User: The target is a transport-associated protein from Burkholderiaceae, possibly just one domain of it: MKYVRAACWWTASVLLALATSSAIAQEGNLSETAHSATSSSSIKARRLANRQLQKNVRRALIHTTGIYASGIAVRASNGVVTLQGWVPEQSQIALSTQVAEGVPGVTTVISQLIVRPVNQ

The starting design is a 78-residue minibinder: SYERELMRFMRYIDEQFDKVENEEERERLYNRFSRRLERNFGGEEDEEGAEERRELLRFARMQLRLLYEGDEEEEEEQ

Backbone model:
């Protein structure tokens, strides 16, 4: 079952509003001429950015000693990061939140982690 | 144990998605890992461990989807 949908059709109207907020940050970059190639797929660009943020946060958690990253699922949408799952100690909830907050692009961290002993 | 093997598998999946940027290859990985997840961990269970295994498998399915798509649950409302 292939859900490679034509999400393209509904993306056209939503994306134009988002482009206005980036106008301030473009004054020095000359290499973003691919805008027309992605005009109907700005939703795809947002999805890729969210996926990249998720990846960066996940990587930061994995590289932090003292965090049980295997039990943490990372969600990222428009700068909002949600941590869902479990950790073996309460202190890891605060630590993982701090680590996620330090990743570039994160605006807000919402923790939905619970404390649960790891089954051996 | 079931949990340890599942988490090891999920770590491997994470590493594979970290390496692959091509969307077609990512889709092939997702489909392959989805099938392996269900085949290797979605089987029957004894009554004592069944609820915990269902919770762990639900987490693993969510994590696999997040690794592939991110938090973009595009419900086509149509």
């Amino acid at each position: 079952m292939k859900y490679v949908r034509a999400a393209c059709w509904w993306t056209a109207s939503v994306l134009l509003a988002l482009a206005t907020s980036s106008a301030i940050a473009q004054e020095g970059n000359l290499s973003e001429t691919a805008h027309s190639a992605t005009s109907s797929s700005s939703i795809k660009a947002r999805r890729l950015a969210n996926r990249q943020l998720q990846k960066n946060v996940r990587r930061a958690l994995i590289h932090t000693t003292g965090i049980y990253a295997s039990g943490i699922a990372v969600r990222a949408s428009n700068g909002v990061v949600t941590l869902q799952g479990w950790v073996p100690e309460q202190s890891q909830i605060a630590l993982s939140t701090q680590v996620a907050e330090g990743v570039p692009g994160v605006t807000t961290v919402i923790s939905q982690l619970i404390v649960r002993p790891v089954n051996q | 144990s079931y949990e340890r093997e599942l988490m090891r598998f999920m770590r491997y999946i994470d590493e594979q998605f970290d390496k692959v940027e091509n969307e077609e290859e990512r889709e092939r990985l997702y489909n392959r890992f989805s099938r392996r997840l269900e085949r290797n961990f979605g089987g029957e269970e004894d009554e004592e461990g069944a609820e915990e295994r269902r919770e762990l498998l639900r987490f693993a399915r969510m994590q696999l989807r997040l690794l592939y798509e991110g938090d973009e649950e595009e419900e086509e409302e149509q």

How does it sit on the target?

Reply: The structures and outcomes here all come from prediction rather than measurement, so real binding may differ. The binder's third helix lies across the target's strands, with Phe59 against target Gly71, Ile72, Ala73 and Trp86, and Leu66 against target Arg75. From the first two helices, binder Asp14, Asp18 and Glu23 form salt bridges with Arg58, Lys55 and Arg51 on a target helix. The binder's acidic tail reaches target Arg75 and Arg47.

User: Which binds more strongly, Glu23Lys/Leu56Asn or the starting design?

Reply: The starting design, by a wide predicted margin. Binder Glu23, in the second helix, pairs with target Arg51, and Leu56, in the third, rests on target Trp86. The variant has no reliable pose to inspect. Charge repulsion and a lost hydrophobic contact are both plausible causes, but the mutations cannot be judged separately.

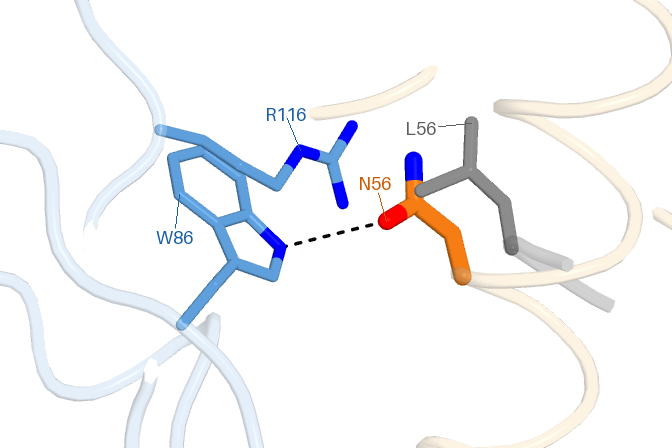
Leu56Asn near target Trp86 and Arg116, with the old side chain gray, the new one orange and target residues blue. In every panel, a dashed line is a polar contact in that particular model; the description keeps to bonds found in a majority of the models.

User: Does Gln63Lys loosen the binder's hold?

Reply: No, the predicted hold is about the same. Gln63, in the third helix, touches target Ala73. Lysine keeps that contact, adds target Ile72, and hydrogen-bonds to the backbone of target Ala69, Ser70 and Ile72. Losses elsewhere, including binder Met7 against target Trp86, may offset the gains. The starting design remains the running best.

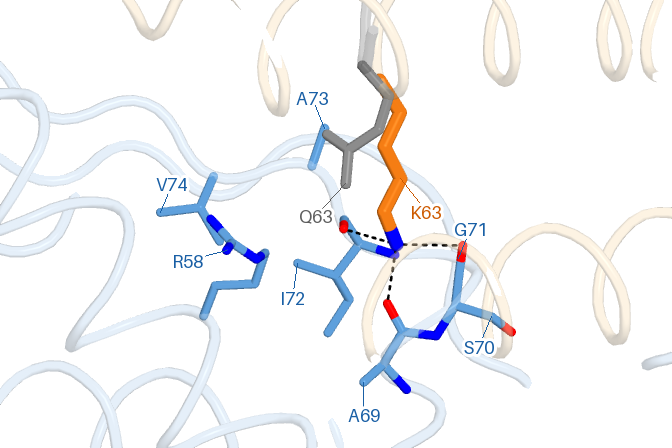
Gln63Lys beside target Ala69, Ser70, Ile72 and Ala73.

User: Does Leu66Val make the binder stickier?

Reply: No, it is expected to be less sticky. Leu66, late in the third helix, lies against target Arg75 and makes a backbone hydrogen bond to target Gln54. Valine keeps the bond but leans on Gln54 instead of Arg75, and the binder's tail loses some packing too. The shorter side chain probably lacks the reach.

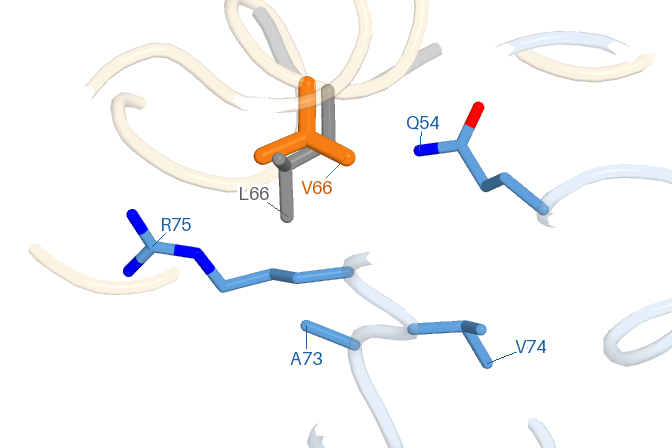
Leu66Val among target Gln54, Ala73, Val74 and Arg75.

User: How does Leu66Ser rank against the running best?

Reply: It is predicted to bind far more weakly. Serine hydrogen-bonds to target Gln54 but gives up the packing on target Arg75. A small polar group seems a poor substitute for a side chain that covers the arginine's hydrocarbon stem.

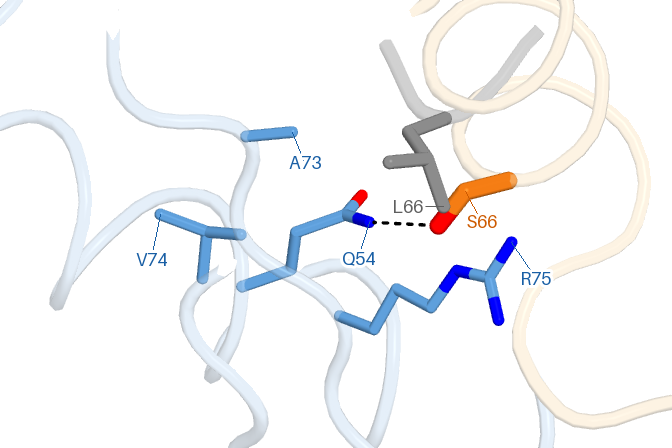
Leu66Ser near target Gln54 and Arg75.

User: Does Gly70Pro reduce the hold?

Reply: No, the modelled hold becomes firmer. Gly70, in the loop after the third helix, only grazes target Gln54. Proline nestles against target Asn50, Arg51, Gln54 and Ala76, and its backbone hydrogen-bonds to that of Ala76. Binder Glu69 gains salt bridges with target Arg47 and Arg51, while Asp71 lets go of target Arg75. The ring probably both fills space and steadies the loop. This variant becomes the running best.

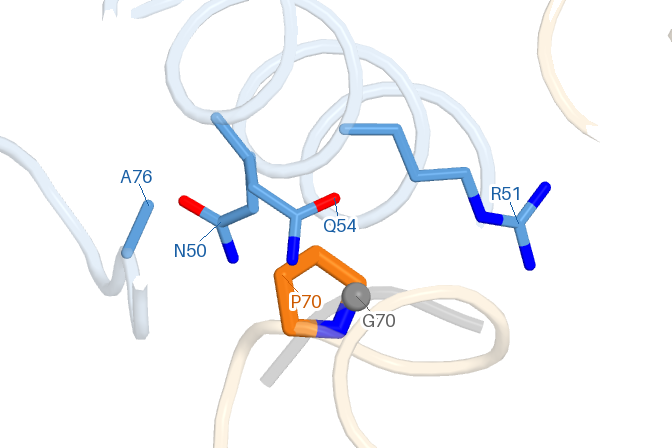
Gly70Pro with target Asn50, Arg51, Gln54 and Ala76.

User: Is the binder stickier with Leu67Trp/Pro70Trp?

Reply: No, the prediction is much less sticky. At binder position 67, in the third helix, tryptophan rests on target Arg58 as leucine does. At 70, it keeps only target Arg51 among proline's partners and loses the backbone bond to target Ala76. That suggests a poor fit in the loop, though either mutation could contribute.

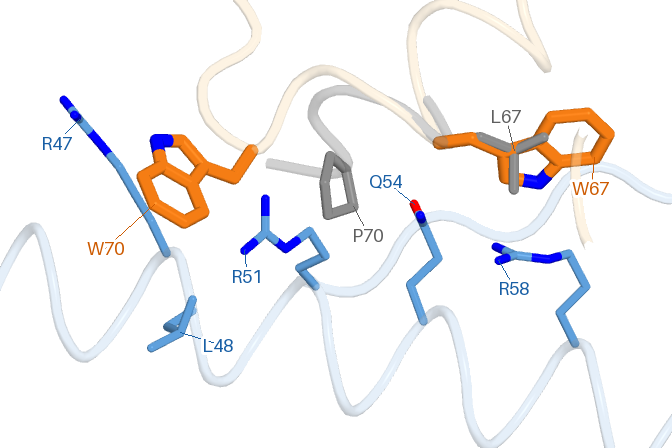
Leu67Trp/Pro70Trp near target Arg51, Gln54 and Arg58, with the old binder overlaid on the new pose.

User: Which binds more strongly, Asp14Lys/Pro70Tyr or the running best?

Reply: The running best, by a large computed margin. In the first helix, Lys14 still touches target Arg58, but a like charge replaces aspartate's salt bridge. Binder Tyr70 finds no lasting contact in place of proline's snug fit. Both changes look costly, and their shares are unknown.

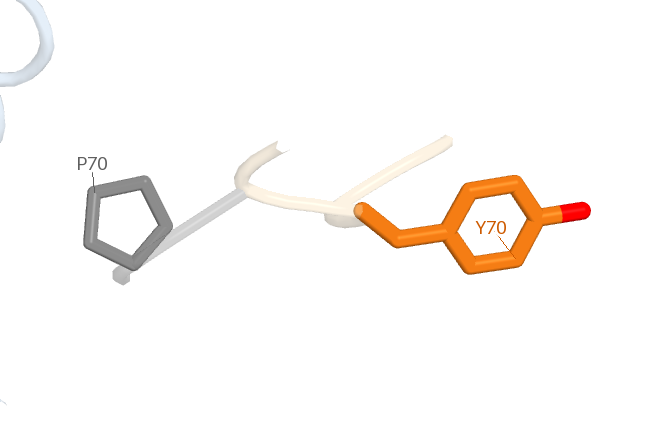
Pro70Tyr, with the old binder overlaid on the new pose and no target residue near enough to draw.

User: Does Asp14Glu/Glu69Gln weaken the hold?

Reply: No, it is predicted to strengthen it. Binder Glu14 keeps the salt bridge to target Arg58, though not aspartate's packing against it. In the loop, Gln69 gives up the salt bridges to target Arg47 and Arg51 and only brushes Arg47, while binder Asp71 settles against target Asn50. These contacts do not readily explain the gain, and neither mutation can take sole credit. Both join Pro70 in the running best.

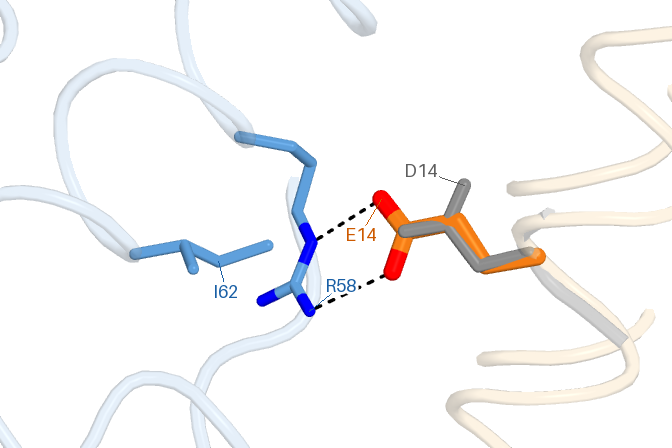
Asp14Glu near target Arg58 and Ile62, with the old binder overlaid on the new pose.

User: Does Arg65Trp make it stickier?

Reply: No, it is expected to be far less sticky. Neither side chain holds a steady target contact from this spot in the third helix. Yet binder Pro70 loses its backbone bond to target Ala76, and Asp71 loses contacts with target Asn50 and Ser77. The bulky ring may disturb the loop indirectly.

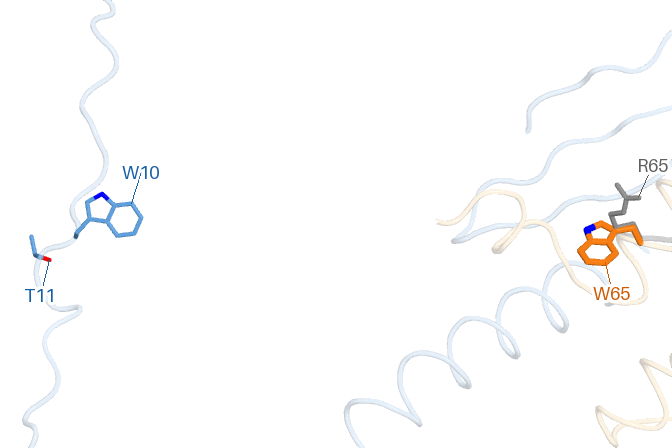
Arg65Trp with target Trp10 and Thr11.

User: Where does Phe59Val rank against the running best?

Reply: Far below it in predicted binding. Binder Phe59 spans target Gly71, Ile72, Ala73, Gly85 and Trp86. Valine no longer reaches Gly85 or Trp86, the pose shifts, and the salt bridges to target Arg51 and Arg116 disappear. Glycines and alanine leave a flat surface that probably suits a broad aromatic ring.

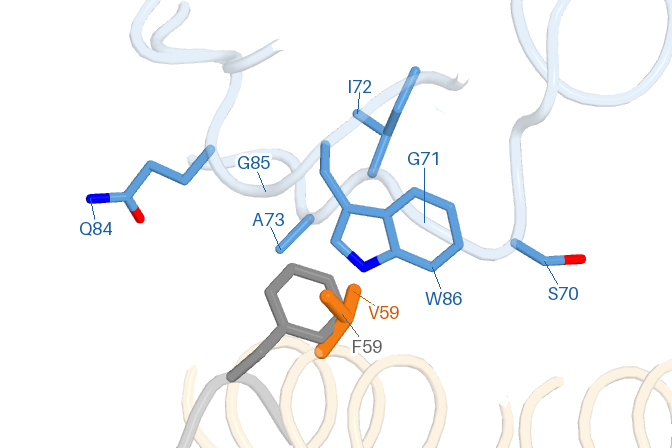
Phe59Val over target Gly71, Ile72, Ala73, Gly85 and Trp86.

User: Does Leu66Asn reduce the hold?

Reply: Yes, the computed hold is reduced. Asparagine still touches target Arg75, and it packs against target Val74 and hydrogen-bonds to its backbone, but the bond to target Gln54 is gone. Reaching Arg75 is apparently not enough, and leucine's hydrophobic bulk seems to matter too.

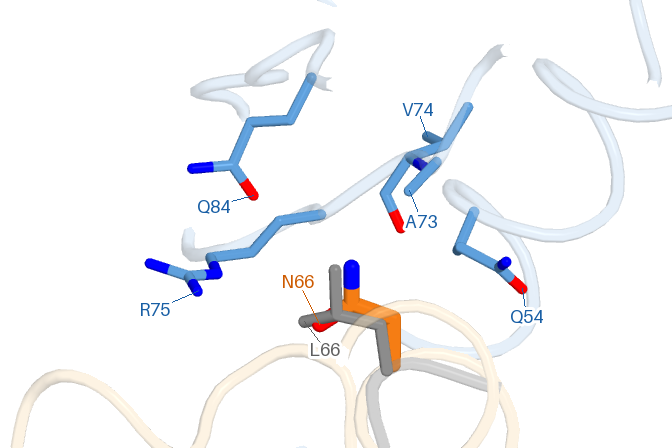
Leu66Asn beside target Gln54, Val74 and Arg75.

User: Is the binder any stickier with Glu23Asp?

Reply: No, it is predicted to be about equally sticky. The shorter acid keeps the salt bridge with target Arg51 and adds another with target Lys44. Either acid seems to serve on this basic patch, and the running best keeps Glu23.

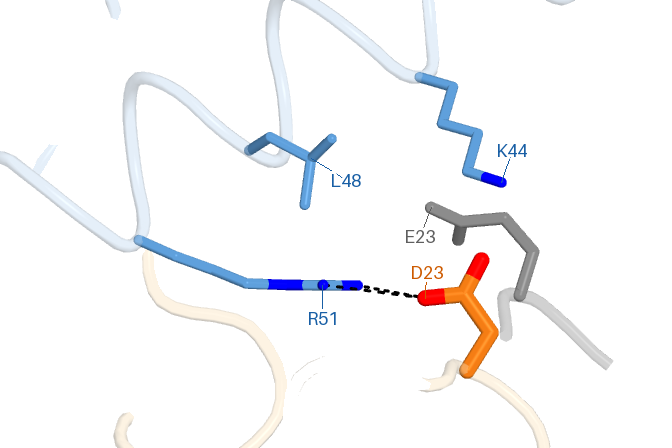
Glu23Asp facing target Lys44, Leu48 and Arg51.

User: Which is stronger, Leu66Asn/Gln69Asn or the running best?

Reply: The running best is predicted to bind much more strongly. Here binder Asn66 retains leucine's contacts with target Gln54 and Arg75, and Asn69 skims target Arg47 as glutamine does. The losses lie further along: binder Pro70's bond to target Ala76, and Asp71's packing on target Asn50 and Ser77. The drop exceeds that of Leu66Asn alone, perhaps because the pair unsettles the loop.

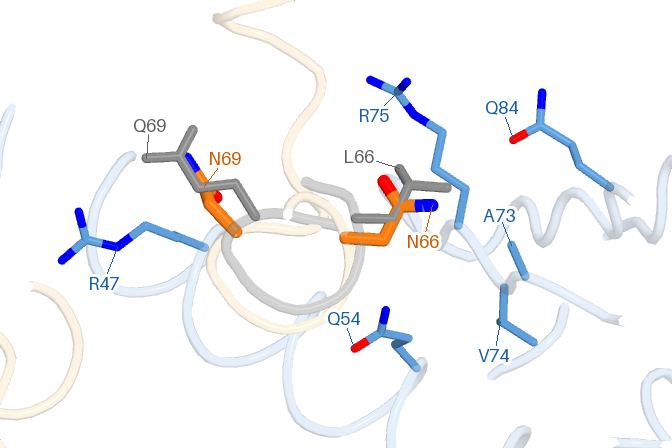
Leu66Asn/Gln69Asn near target Arg47, Gln54 and Arg75.

User: Does Phe59Leu loosen the hold?

Reply: Yes, sharply, according to the prediction. Leucine keeps target Gly71, Gly85 and Trp86 but misses Ile72 and Ala73. The pose shifts, and binder Glu52 parts from target Arg116. Valine and leucine each cover only part of the patch, which suggests it needs phenylalanine's full breadth.

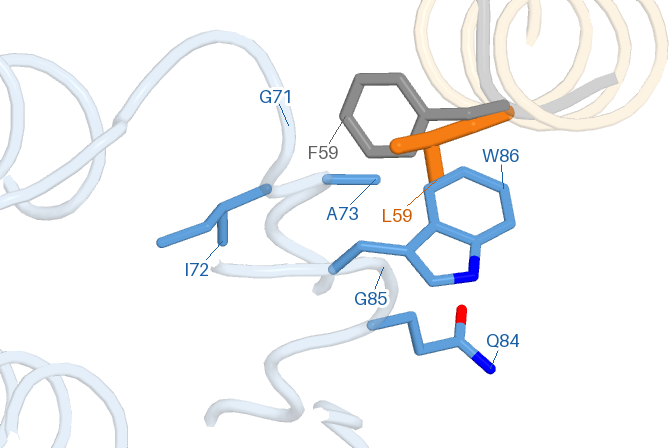
Phe59Leu over target Gly71, Ile72, Ala73, Gly85 and Trp86, with the old binder overlaid on the new pose.

User: Does Met62Leu/Gln69Asn make the binder stickier?

Reply: No, the expected stickiness is about the same. In the third helix, Leu62 keeps methionine's contact with target Gln84 and adds target Ala73. Binder Asn69 drifts from target Arg47, which glutamine hardly touches anyway. The pair appears tolerated but is not carried forward.

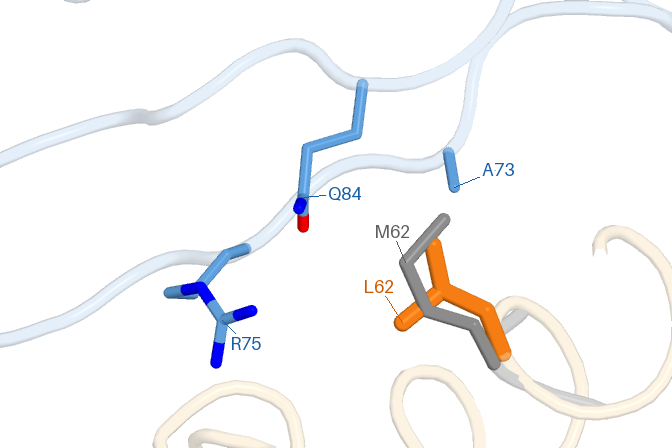
Met62Leu beside target Ala73, Arg75 and Gln84.

User: How does Glu14Trp compare with the running best?

Reply: Its predicted binding is far weaker. Tryptophan lies against target Arg58, Ile62 and Ala69 but cannot form glutamate's salt bridge with Arg58. The charge pair seems worth more here than added hydrophobic contact.

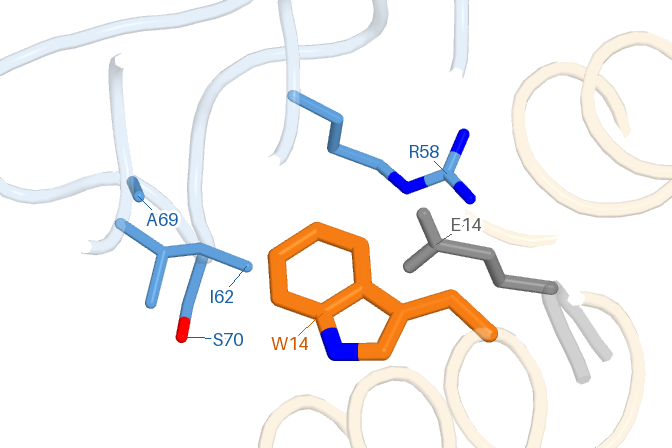
Glu14Trp against target Arg58, Ile62 and Ala69.

User: Which design is best overall?

Reply: The one carrying Asp14Glu/Glu69Gln/Gly70Pro, which has a confidently modelled interface and is predicted to bind far better than the start.

Its sequence is: SYERELMRFMRYIEEQFDKVENEEERERLYNRFSRRLERNFGGEEDEEGAEERRELLRFARMQLRLLYQPDEEEEEEQ

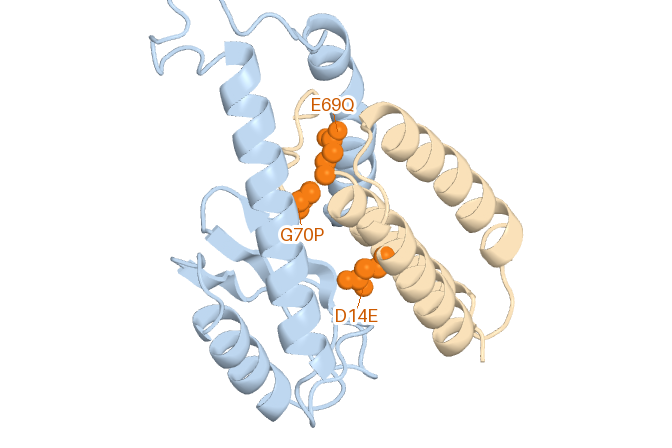
The whole final complex, with the target pale blue, the binder pale orange and side chains that differ from the start as orange spheres.

User: What does this target want from a binder?

Reply: The predictions favor phenylalanine at binder position 59, covering the flat patch from target Gly71 to Trp86, and leucine at 66, against target Arg75. They favor proline at 70, tucked against target Asn50, Arg51 and Gln54 with a backbone bond to Ala76. Acids suit binder positions 14 and 23, opposite target Arg58 and Arg51. Positions 62, 63 and 69 appear to allow some variation, and extra hydrogen bonds or salt bridges do not necessarily help.

The predictions disfavor smaller aliphatic side chains at 59, shorter or polar ones at 66, and tryptophan at 14 or 65. Large aromatics at 70 and lysine at 14 or 23 also look risky, although they appear only alongside other mutations.